A protein surface that mixes exposed hydrocarbon with acidic groups poses a double problem: a binder must cover the nonpolar side chains without stranding the charges away from water or a polar partner. The largely helical site on this target, a DUF4286 family protein from Chitinophagaceae, was such a surface, and the binder was a nanobody. All structures and binding outcomes described here were computed, not measured.

Target sequence: MLIYNITMQAEWQIHDAWLLWMYETYLPYAMESGCFEKYQLVQLLETDDSEGPTYALQLYAQSKADYNRYLELYLPQIEHQSLEKWEGSLVSFATLMQVVE

Starting nanobody: QVQLQESGGGLVQAGGSLRLSCAASGYISGLVVMGWYRQAPGKEREFVAAIINGKRLVYADSVKGRFTISRDNAKNTVYLQMNSLKPEDTAVYYCAAIPLDPSLIRYWGQGTQVTVSS

This is the structural model for those sequences.
């Protein structure tokens, strides 16, 4: 079980609109790809939130092949939409993780 | 399933007010967003206002300060109070509901016409 973890900081000005976009657009798009079996969206606590809150989106993939398929076929479109819509008001980075049993 | 029924549309003069209602029924505990979209003739459907998790209010810039979204939890009804209406607000207004489970399809009402005369 792999976790594609996307850490996102949204400036306070865009926060509510960005969270709506996550539920309305991002999450349906990512899950409809068929590359992930579930998601979890969490807010990081005890962090510097002076510019905005920080969230982690965790997308659970069963295999490296599913993850690679998402990165190659699906991710570029939604990253392009995100950059156009939020520009510098959203900062993000990703980490690939493995569930330790 | 979720069913959405809008009401409250009509004809109003510029500067007037209308209040739209959207009653939700069925399996409503799984919804994360309820809100309003609109579509003018020959244009794409556009976002108007929404409530996320029954708490966070979001507005399109074009309606901010004039429109107020609210919810009556007891009646499972979302309202859009539209003040200072302009001819540009003329559109069919649709209630929408988004499930927390993103594999489920978004729900739409049938729409209610709002016409603002100059």
């Amino acid at each position: 079980m792999l976790i594609y973890n996307i850490t996102m900081q949204a400036e306070w000005q865009i926060h509510d609109a960005w969270l709506l976009w996550m539920y309305e657009t991002y999450l349906p798009y990512a899950m409809e790809s068929g590359c992930f079996e579930k998601y979890q969206l969490v807010q990081l606590l005890e962090t510097d939130d002076s510019e905005g809150p920080t969230y982690a989106l965790q997308l659970y993939a069963q295999s490296k092949a599913d993850y690679n398929r998402y990165l190659e076929l699906y991710l570029p479109q939604i990253e392009h939409q995100s950059l156009e819509k939020w520009e510098g008001s959203l900062v993000s980075f990703a980490t690939l993780m493995q569930v330790v049993e | 399933q979720v069913q959405l029924q809008e009401s409250g549309g009509g004809l109003v003069q510029a500067g007037g007010s209308l209040r739209l209602s959207c009653a939700a029924s069925g399996y409503i505990s799984g919804l994360v967003v309820m809100g309003w979209y609109r579509q003018a003739p020959g244009k794409e459907r556009e976002f108007v206002a929404a409530i996320i998790n029954g708490k966070r209010l979001v507005y399109a810039d074009s309606v901010k300060g004039r429109f107020t979204i609210s919810r009556d939890n007891a009646k499972n009804t979302v309202y859009l109070q539209m003040n200072s209406l302009k001819p540009e607000d003329t559109a069919v207004y649709y209630c929408a509901a988004i499930p927390l489970d993103p594999s489920l399809i978004r729900y739409w009402g049938q729409g209610t016409q709002v016409t603002v005369s100059s």

Residues were numbered sequentially along each chain, not by an antibody scheme. At the outset, binder Val33, Phe47, Ala50, Ile52 and Val58 gathered around target Leu20, while Val32, Val33 and Ile52 met target Tyr23. Binder Arg56 paired with target Asp16, and binder Tyr37, Ile98 and Arg106 engaged target Glu24. In CDR3, Pro102 lay against target Leu27, Pro28, Met31 and Tyr39, and the Leu100 backbone hydrogen-bonded to that tyrosine. Each design was made from, and compared with, the best sequence so far, called the parent sequence.

## Design 1: Gly30Ser and Arg106Lys

Gly30Ser with Arg106Lys was expected to improve binding. In CDR3, Arg106 had packed against target Glu24, hydrogen-bonded to its backbone and formed a salt bridge with it; lysine kept only the salt bridge. Position 30 in CDR1 had no persistent target contact before or after. The contacts did not explain the gain, but both mutations were carried forward.

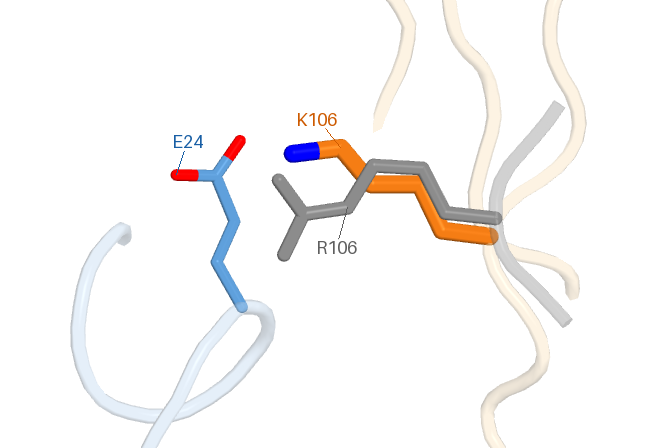
Arg106Lys beside target Glu24, with the old side chain in gray, the new one in orange and the target in blue. Throughout, dashed lines are the polar contacts of just the one model drawn; only those that persist from model to model count as bonds in the text.

## Design 2: Ala50Thr

The mutation evaluated was Ala50Thr, and the result was a far looser predicted binder than the parent sequence. Ala50 in CDR2 had rested against target Leu20, whereas the variant could not be placed reliably on the target. Threonine adds a branch and a hydroxyl where there may have been room only for a methyl group.

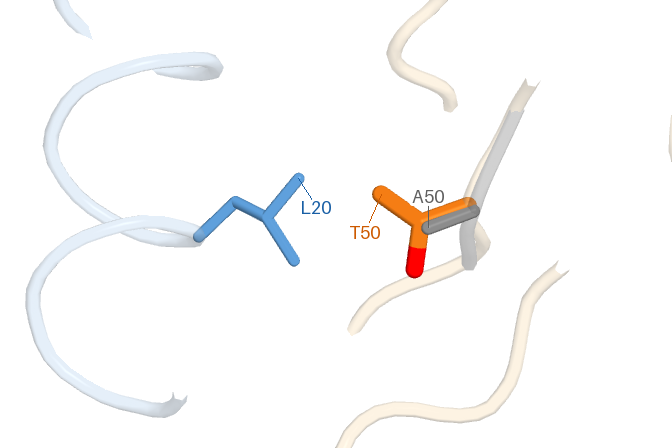
Ala50Thr near target Leu20, overlaid on the parent pose.

## Design 3: Val32Arg and Leu104Met

Against the target, the Val32Arg and Leu104Met variant was predicted to perform far worse than the parent sequence. In the parent, Val32 of CDR1 touched target Tyr23, and Leu104 of CDR3 covered target Leu27, Pro28 and Tyr39. No dependable binding geometry emerged for the variant. Either a long, charged arginine or a more flexible methionine could have disturbed these nonpolar contacts.

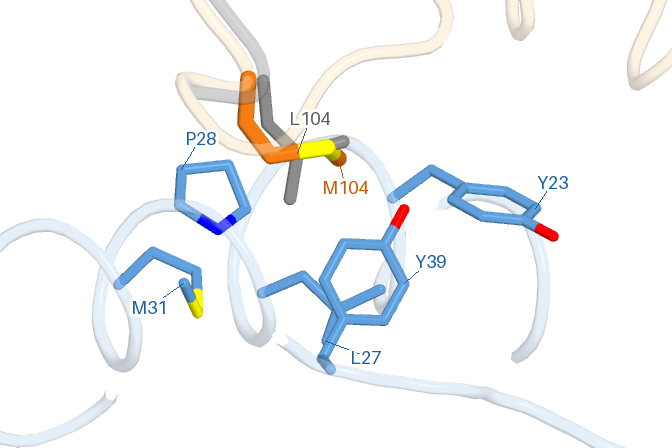
Leu104Met with target Tyr23, Leu27, Pro28, Met31 and Tyr39.

## Design 4: Val58Arg

Predicted affinity for Val58Arg was severely compromised. Val58 in CDR2 had packed against target Asp16 and Leu20, and with arginine there the arrangement of the complex became uncertain. Although a nearby aspartate might seem to invite a positive charge, the compact fit of valine against Leu20 probably mattered more.

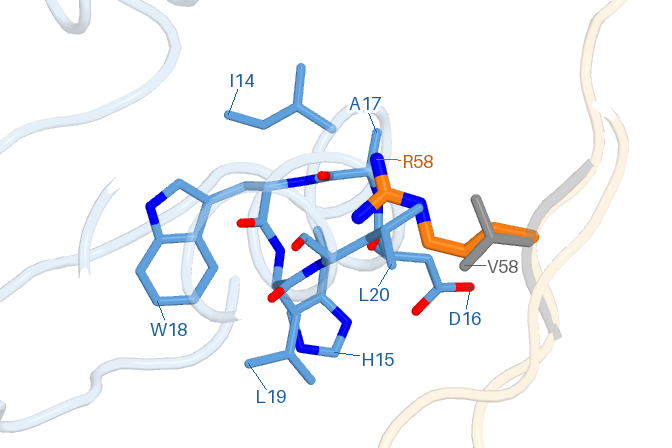
Val58Arg on the parent pose, beside the target stretch from Ile14 to Leu20.

## Design 5: Asn53Gly and Leu104Pro

Together, Asn53Gly and Leu104Pro were expected to weaken binding. Asn53 in CDR2 had only grazed target Tyr23, while Leu104 had lain across target Leu27, Pro28 and Tyr39. The variant's contacts could not be assigned with confidence. Proline shortens the side chain and restricts the backbone, whereas glycine loosens it, so either loop might have changed shape.

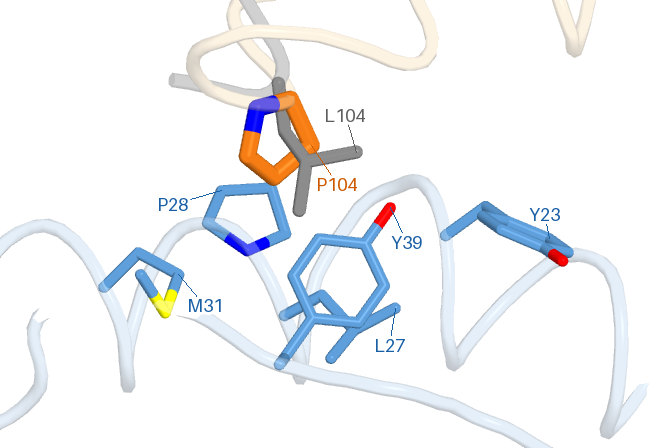
Leu104Pro with target residues including Leu27, Pro28 and Tyr39.

## Design 6: Ile98Leu and Leu104Phe

This design combined Ile98Leu with Leu104Phe and was modelled as a much looser binder than the parent sequence. Both CDR3 residues had made packing contacts, Ile98 with target Glu24 and Leu104 with the patch around target Pro28. The replacements were still hydrophobic, yet gave no convincing complex, suggesting that shape mattered at one or both positions.

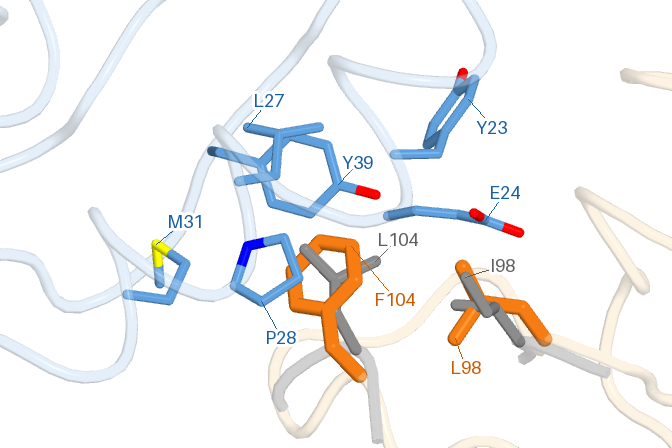
Leu104Phe and Ile98Leu with target residues including Glu24, Leu27, Pro28 and Tyr39.

## Design 7: Ile52Asn

The Ile52Asn variant fared far worse than the parent sequence in predicted binding. Ile52 in CDR2 had spanned target Leu19, Leu20 and Tyr23; the variant had no well-defined placement. Asparagine is of broadly similar size, but burying its amide against these side chains would probably sacrifice hydrogen bonds to water with little in return.

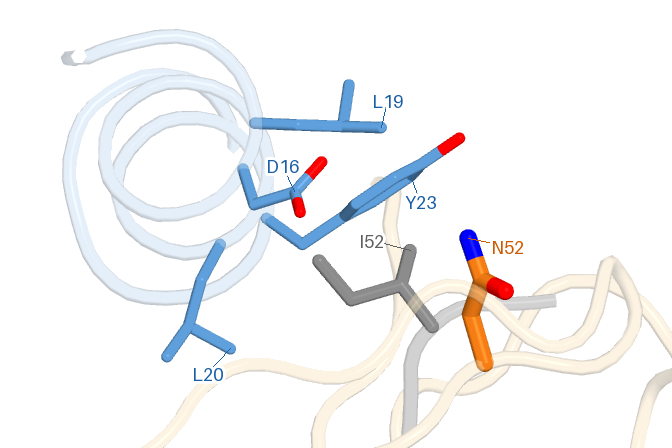
Ile52Asn superimposed on the parent pose, with target Asp16, Leu19, Leu20 and Tyr23.

## Design 8: Val58Lys

For Val58Lys, computed affinity fell sharply. Valine's contacts with target Asp16 and Leu20 gave way to an unresolved binding mode. Lysine and arginine had now each been unfavorable alone, supporting the inference that a long, cationic side chain did not suit this position.

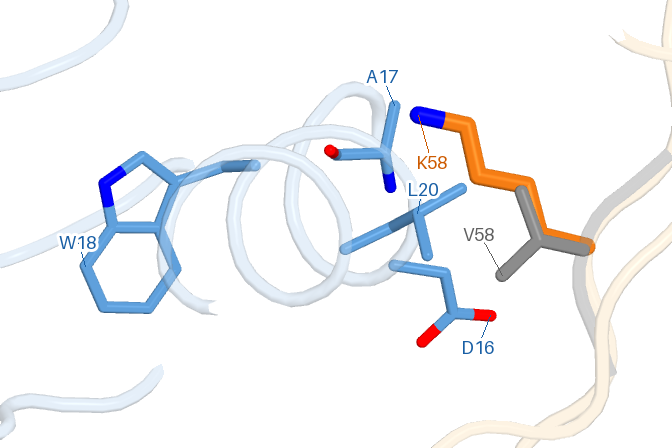
Val58Lys on the parent pose, with target Asp16, Ala17, Trp18 and Leu20.

## Design 9: Ile98His

Ile98His was expected to weaken binding greatly. Isoleucine had lain against target Glu24, and no trustworthy contacts could be identified for histidine. Glutamate has methylene groups as well as a charged tip, and an aliphatic neighbor may have fitted against them better than a flat, polar ring.

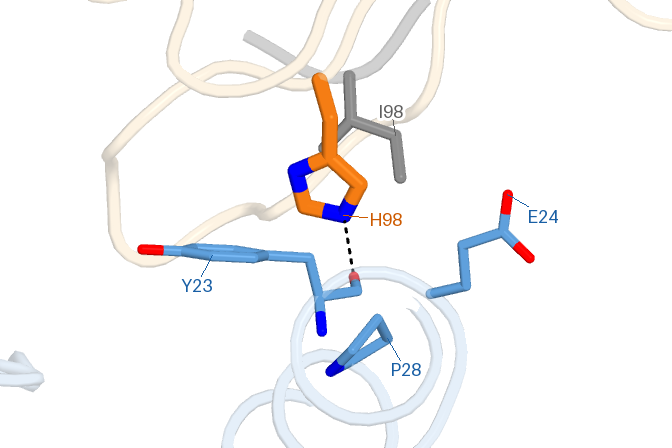
Ile98His with target Tyr23, Glu24 and Pro28.

## Design 10: Arg56Lys and Lys106Ser

Evaluated as a pair, Arg56Lys and Lys106Ser gave a far looser predicted binder than the parent sequence. Arg56 in CDR2 had leaned on target His15 and formed a salt bridge with Asp16, while binder Lys106 paired with target Glu24. The variant's orientation was uncertain. Serine cannot form a salt bridge, which offered a plausible cause, although the change at position 56 could also have contributed.

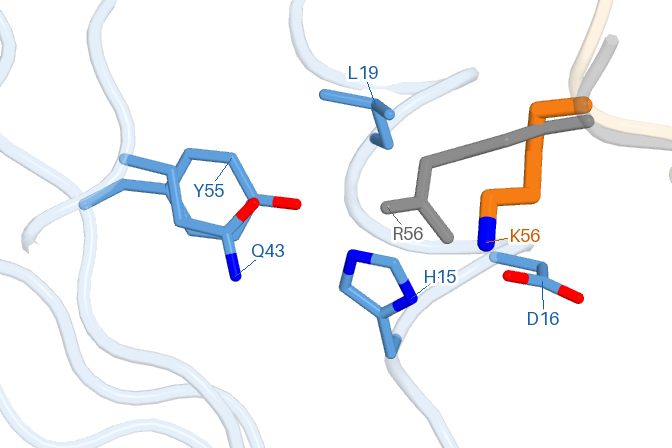
Arg56Lys with target His15, Asp16, Leu19, Gln43 and Tyr55.

## Design 11: Val33Ile and Ile52Leu

Against the target, Val33Ile with Ile52Leu was computed to perform much worse than the parent sequence. Val33 in CDR1 and Ile52 had shared target Leu20 and Tyr23, with Ile52 also reaching Leu19. Adding a carbon to one and moving a branch in the other left no reliable complex, as might happen in a closely fitted cluster.

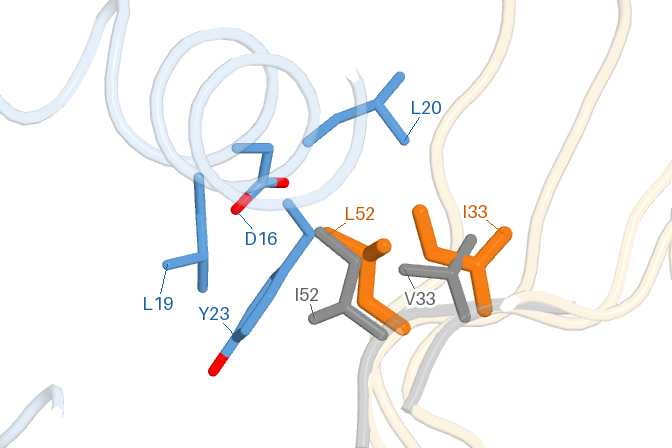
Ile52Leu and Val33Ile with target Asp16, Leu19, Leu20 and Tyr23.

## Design 12: Ile28Thr and Asn53Leu

Predicted affinity for Ile28Thr with Asn53Leu was improved. Position 28 in CDR1 made no lasting target contact in either form. Where Asn53 had brushed target Tyr23, leucine lightly touched both Leu19 and Tyr23, perhaps extending the nonpolar edge of the interface. The effects could not be separated, and both mutations entered the parent sequence.

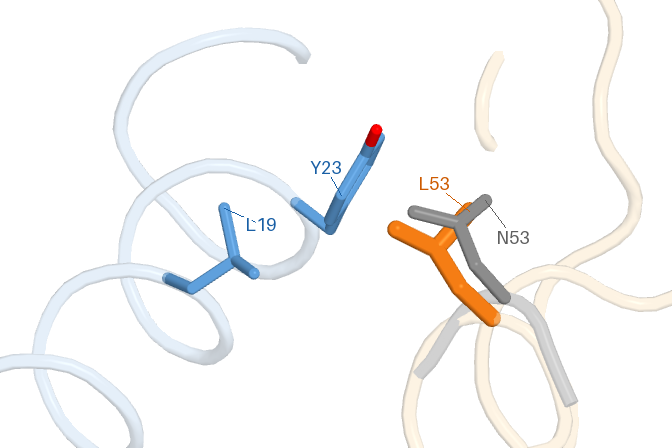
Asn53Leu with target Leu19 and Tyr23.

## Design 13: Val32Leu and Val58Lys

Val32Leu with Val58Lys was expected to weaken binding severely. Val32 had contacted target Tyr23, and Val58 target Asp16 and Leu20, but the variant could not be positioned with confidence. Val58Lys alone had been very unfavorable in an earlier parent, so this result said little about leucine at position 32.

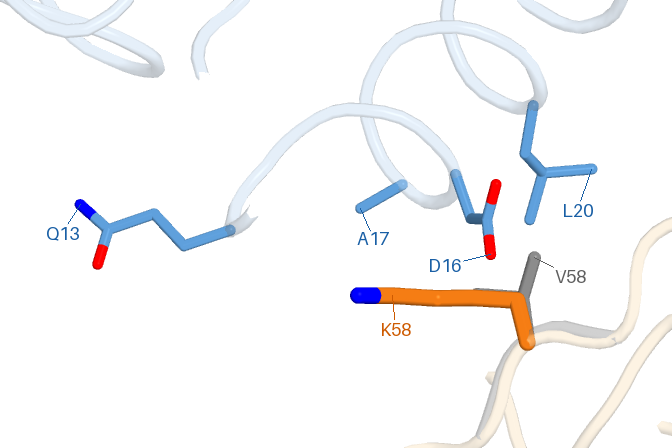
Val58Lys overlaid on the parent pose, with target Gln13, Asp16, Ala17 and Leu20.

## Design 14: Leu57Asn and Ile98Trp

Here the mutations were Leu57Asn and Ile98Trp, and the modelled binder was far looser than the parent sequence. Leu57 in CDR2 had made only glancing contact with target Asp16, whereas Ile98 packed against target Glu24. The new contacts were indeterminate. A bulky indole may have crowded the surroundings of Glu24, although an effect of Asn57 could not be excluded.

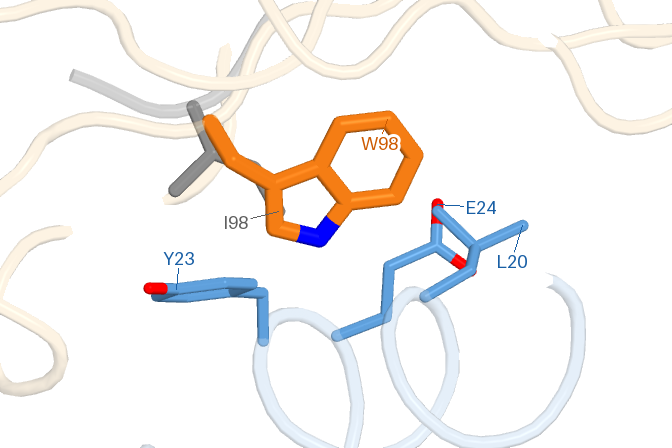
Ile98Trp on the parent pose, with target Leu20, Tyr23 and Glu24.

## Design 15: Val33Phe and Ile98Ala

The Val33Phe and Ile98Ala variant performed far worse than the parent sequence in the predictions. It yielded no credible bound arrangement. Phenylalanine might have overfilled valine's place against target Leu20 and Tyr23, while alanine might have left a gap where isoleucine had met target Glu24.

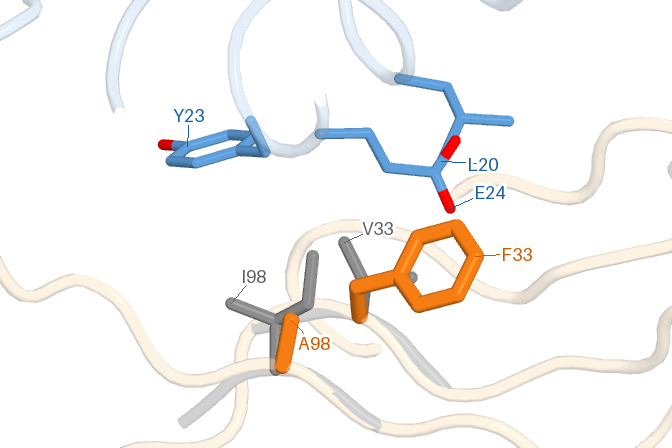
Val33Phe and Ile98Ala on the parent pose, with target Leu20, Tyr23 and Glu24.

## Design 16: Asp101Gly

With Asp101Gly, computed affinity rose. Asp101 in CDR3 had made no consistent target contact, but glycine formed a backbone hydrogen bond to target Tyr39. Its conformational freedom may have let the loop approach, and removing a negative charge near an acidic surface may also have helped. The mutation was retained.

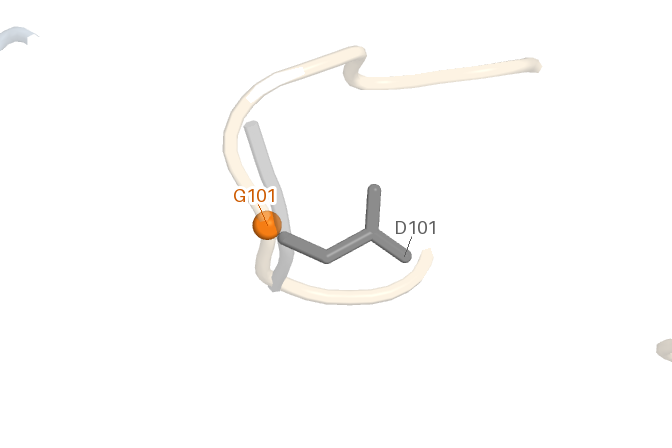
Asp101Gly, with no target residue near enough to be drawn.

## Design 17: Arg56Tyr and Leu100Lys

Arg56Tyr with Leu100Lys was expected to improve binding greatly. Tyrosine gave up arginine's salt bridge to target Asp16, but kept the His15 contact and also packed against Asp16 and Leu19. In CDR3, Leu100 by then only skimmed target Tyr39, and lysine found no stable partner on the target. The hydrogen bond from binder Gly101 to Tyr39 also disappeared.

Broader packing by the aromatic ring plausibly outweighed these losses, though Lys100 might have contributed longer-range attraction to the acidic target. Neither mutation was tested alone, and both were carried forward.

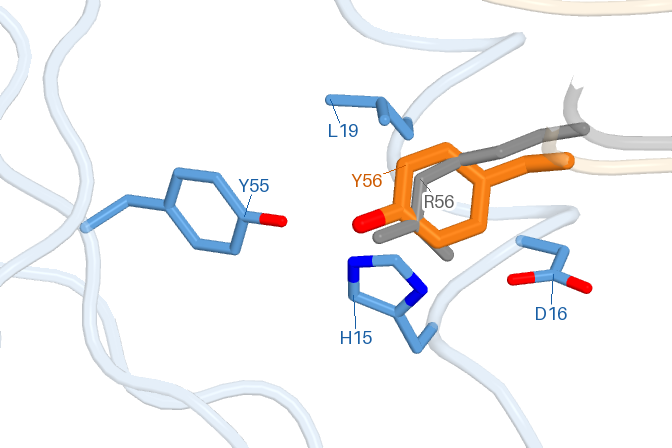
Arg56Tyr with target His15, Asp16, Leu19 and Tyr55.

## Design 18: Ile52Val

The mutation under evaluation was Ile52Val, which gave a tighter predicted binder than the parent sequence. Valine touched the same target residues as isoleucine, Leu19, Leu20 and Tyr23, so the contacts alone did not account for the gain. Unlike asparagine or leucine, it preserved branching at the beta carbon, and its smaller size may have eased the fit. It joined the parent sequence.

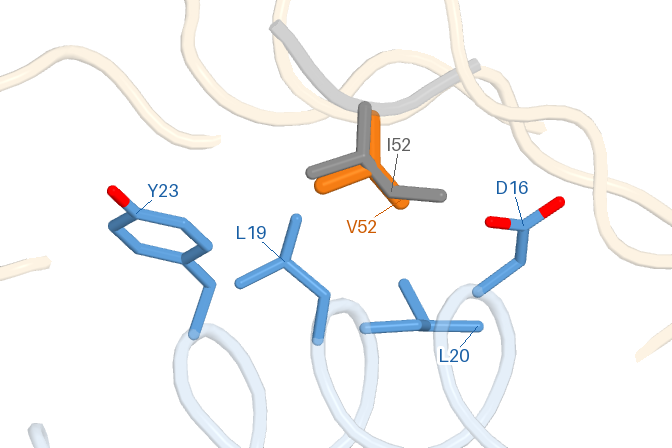
Ile52Val with target Asp16, Leu19, Leu20 and Tyr23.

## Design 19: Gly101Phe and Leu104Ser

Against the target, the Gly101Phe and Leu104Ser variant was predicted to perform worse than the parent sequence. Gly101 had lightly touched target Tyr39, whereas phenylalanine made no sustained contact. Ser104 met target Glu32 instead of covering Leu27, Pro28 and Tyr39 as leucine had. Losing that hydrophobic packing was a likely cost, though replacing glycine could also have strained the loop. Neither mutation was kept.

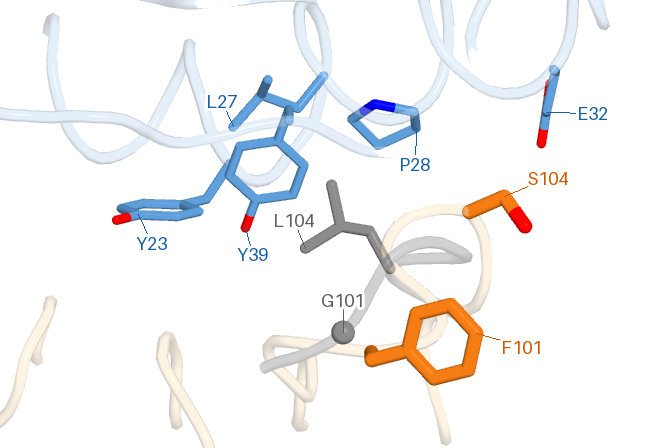
Leu104Ser and Gly101Phe with target Tyr23, Leu27, Pro28, Glu32 and Tyr39.

## What the predictions favored

Design 18 was the best overall, with a confidently modelled interface and far better predicted binding than the starting nanobody. It carried Ile28Thr, Gly30Ser, Ile52Val, Asn53Leu, Arg56Tyr, Leu100Lys, Asp101Gly and Arg106Lys.

Final sequence: QVQLQESGGGLVQAGGSLRLSCAASGYTSSLVVMGWYRQAPGKEREFVAAIVLGKYLVYADSVKGRFTISRDNAKNTVYLQMNSLKPEDTAVYYCAAIPKGPSLIKYWGQGTQVTVSS

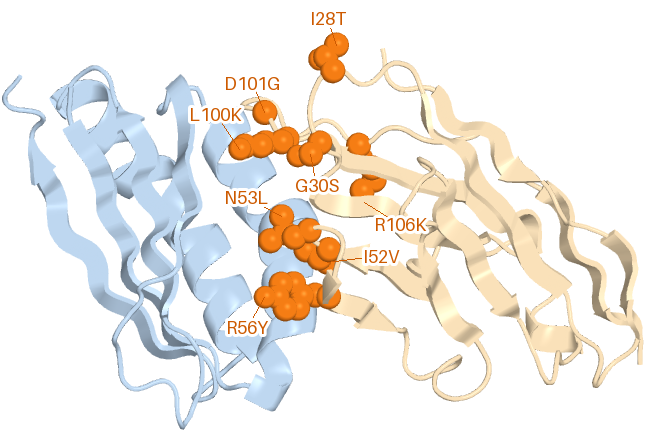
The whole final complex, with the target in pale blue, the binder in pale orange and side chains that differ from the start as orange spheres.

The predictions favored a close nonpolar fit around target Leu20 and Tyr23. Compact side chains supplied most of it, at binder Val32, Val33, Ala50, Val52 and Val58, supported by framework Phe47. Larger residues lay at the margins: Leu53 against target Tyr23, aromatic Tyr56 across target His15, Asp16 and Leu19, and Leu104 over target Leu27, Pro28 and Tyr39.

The target's acidic residues were served differently. Glu24 retained a hydrogen bond from framework Tyr37, aliphatic packing from Ile98 and a salt bridge from Lys106, whereas Asp16 was met by packing alone.

The clearest things to avoid, each predicted from a single mutation, were threonine at binder position 50, asparagine at 52, a long cation at 58 and histidine at 98. Designs that enlarged Val32 or Val33, otherwise replaced Ile98, changed Leu104 or removed the charge at 106 were also disfavored, although that evidence came only from paired mutations.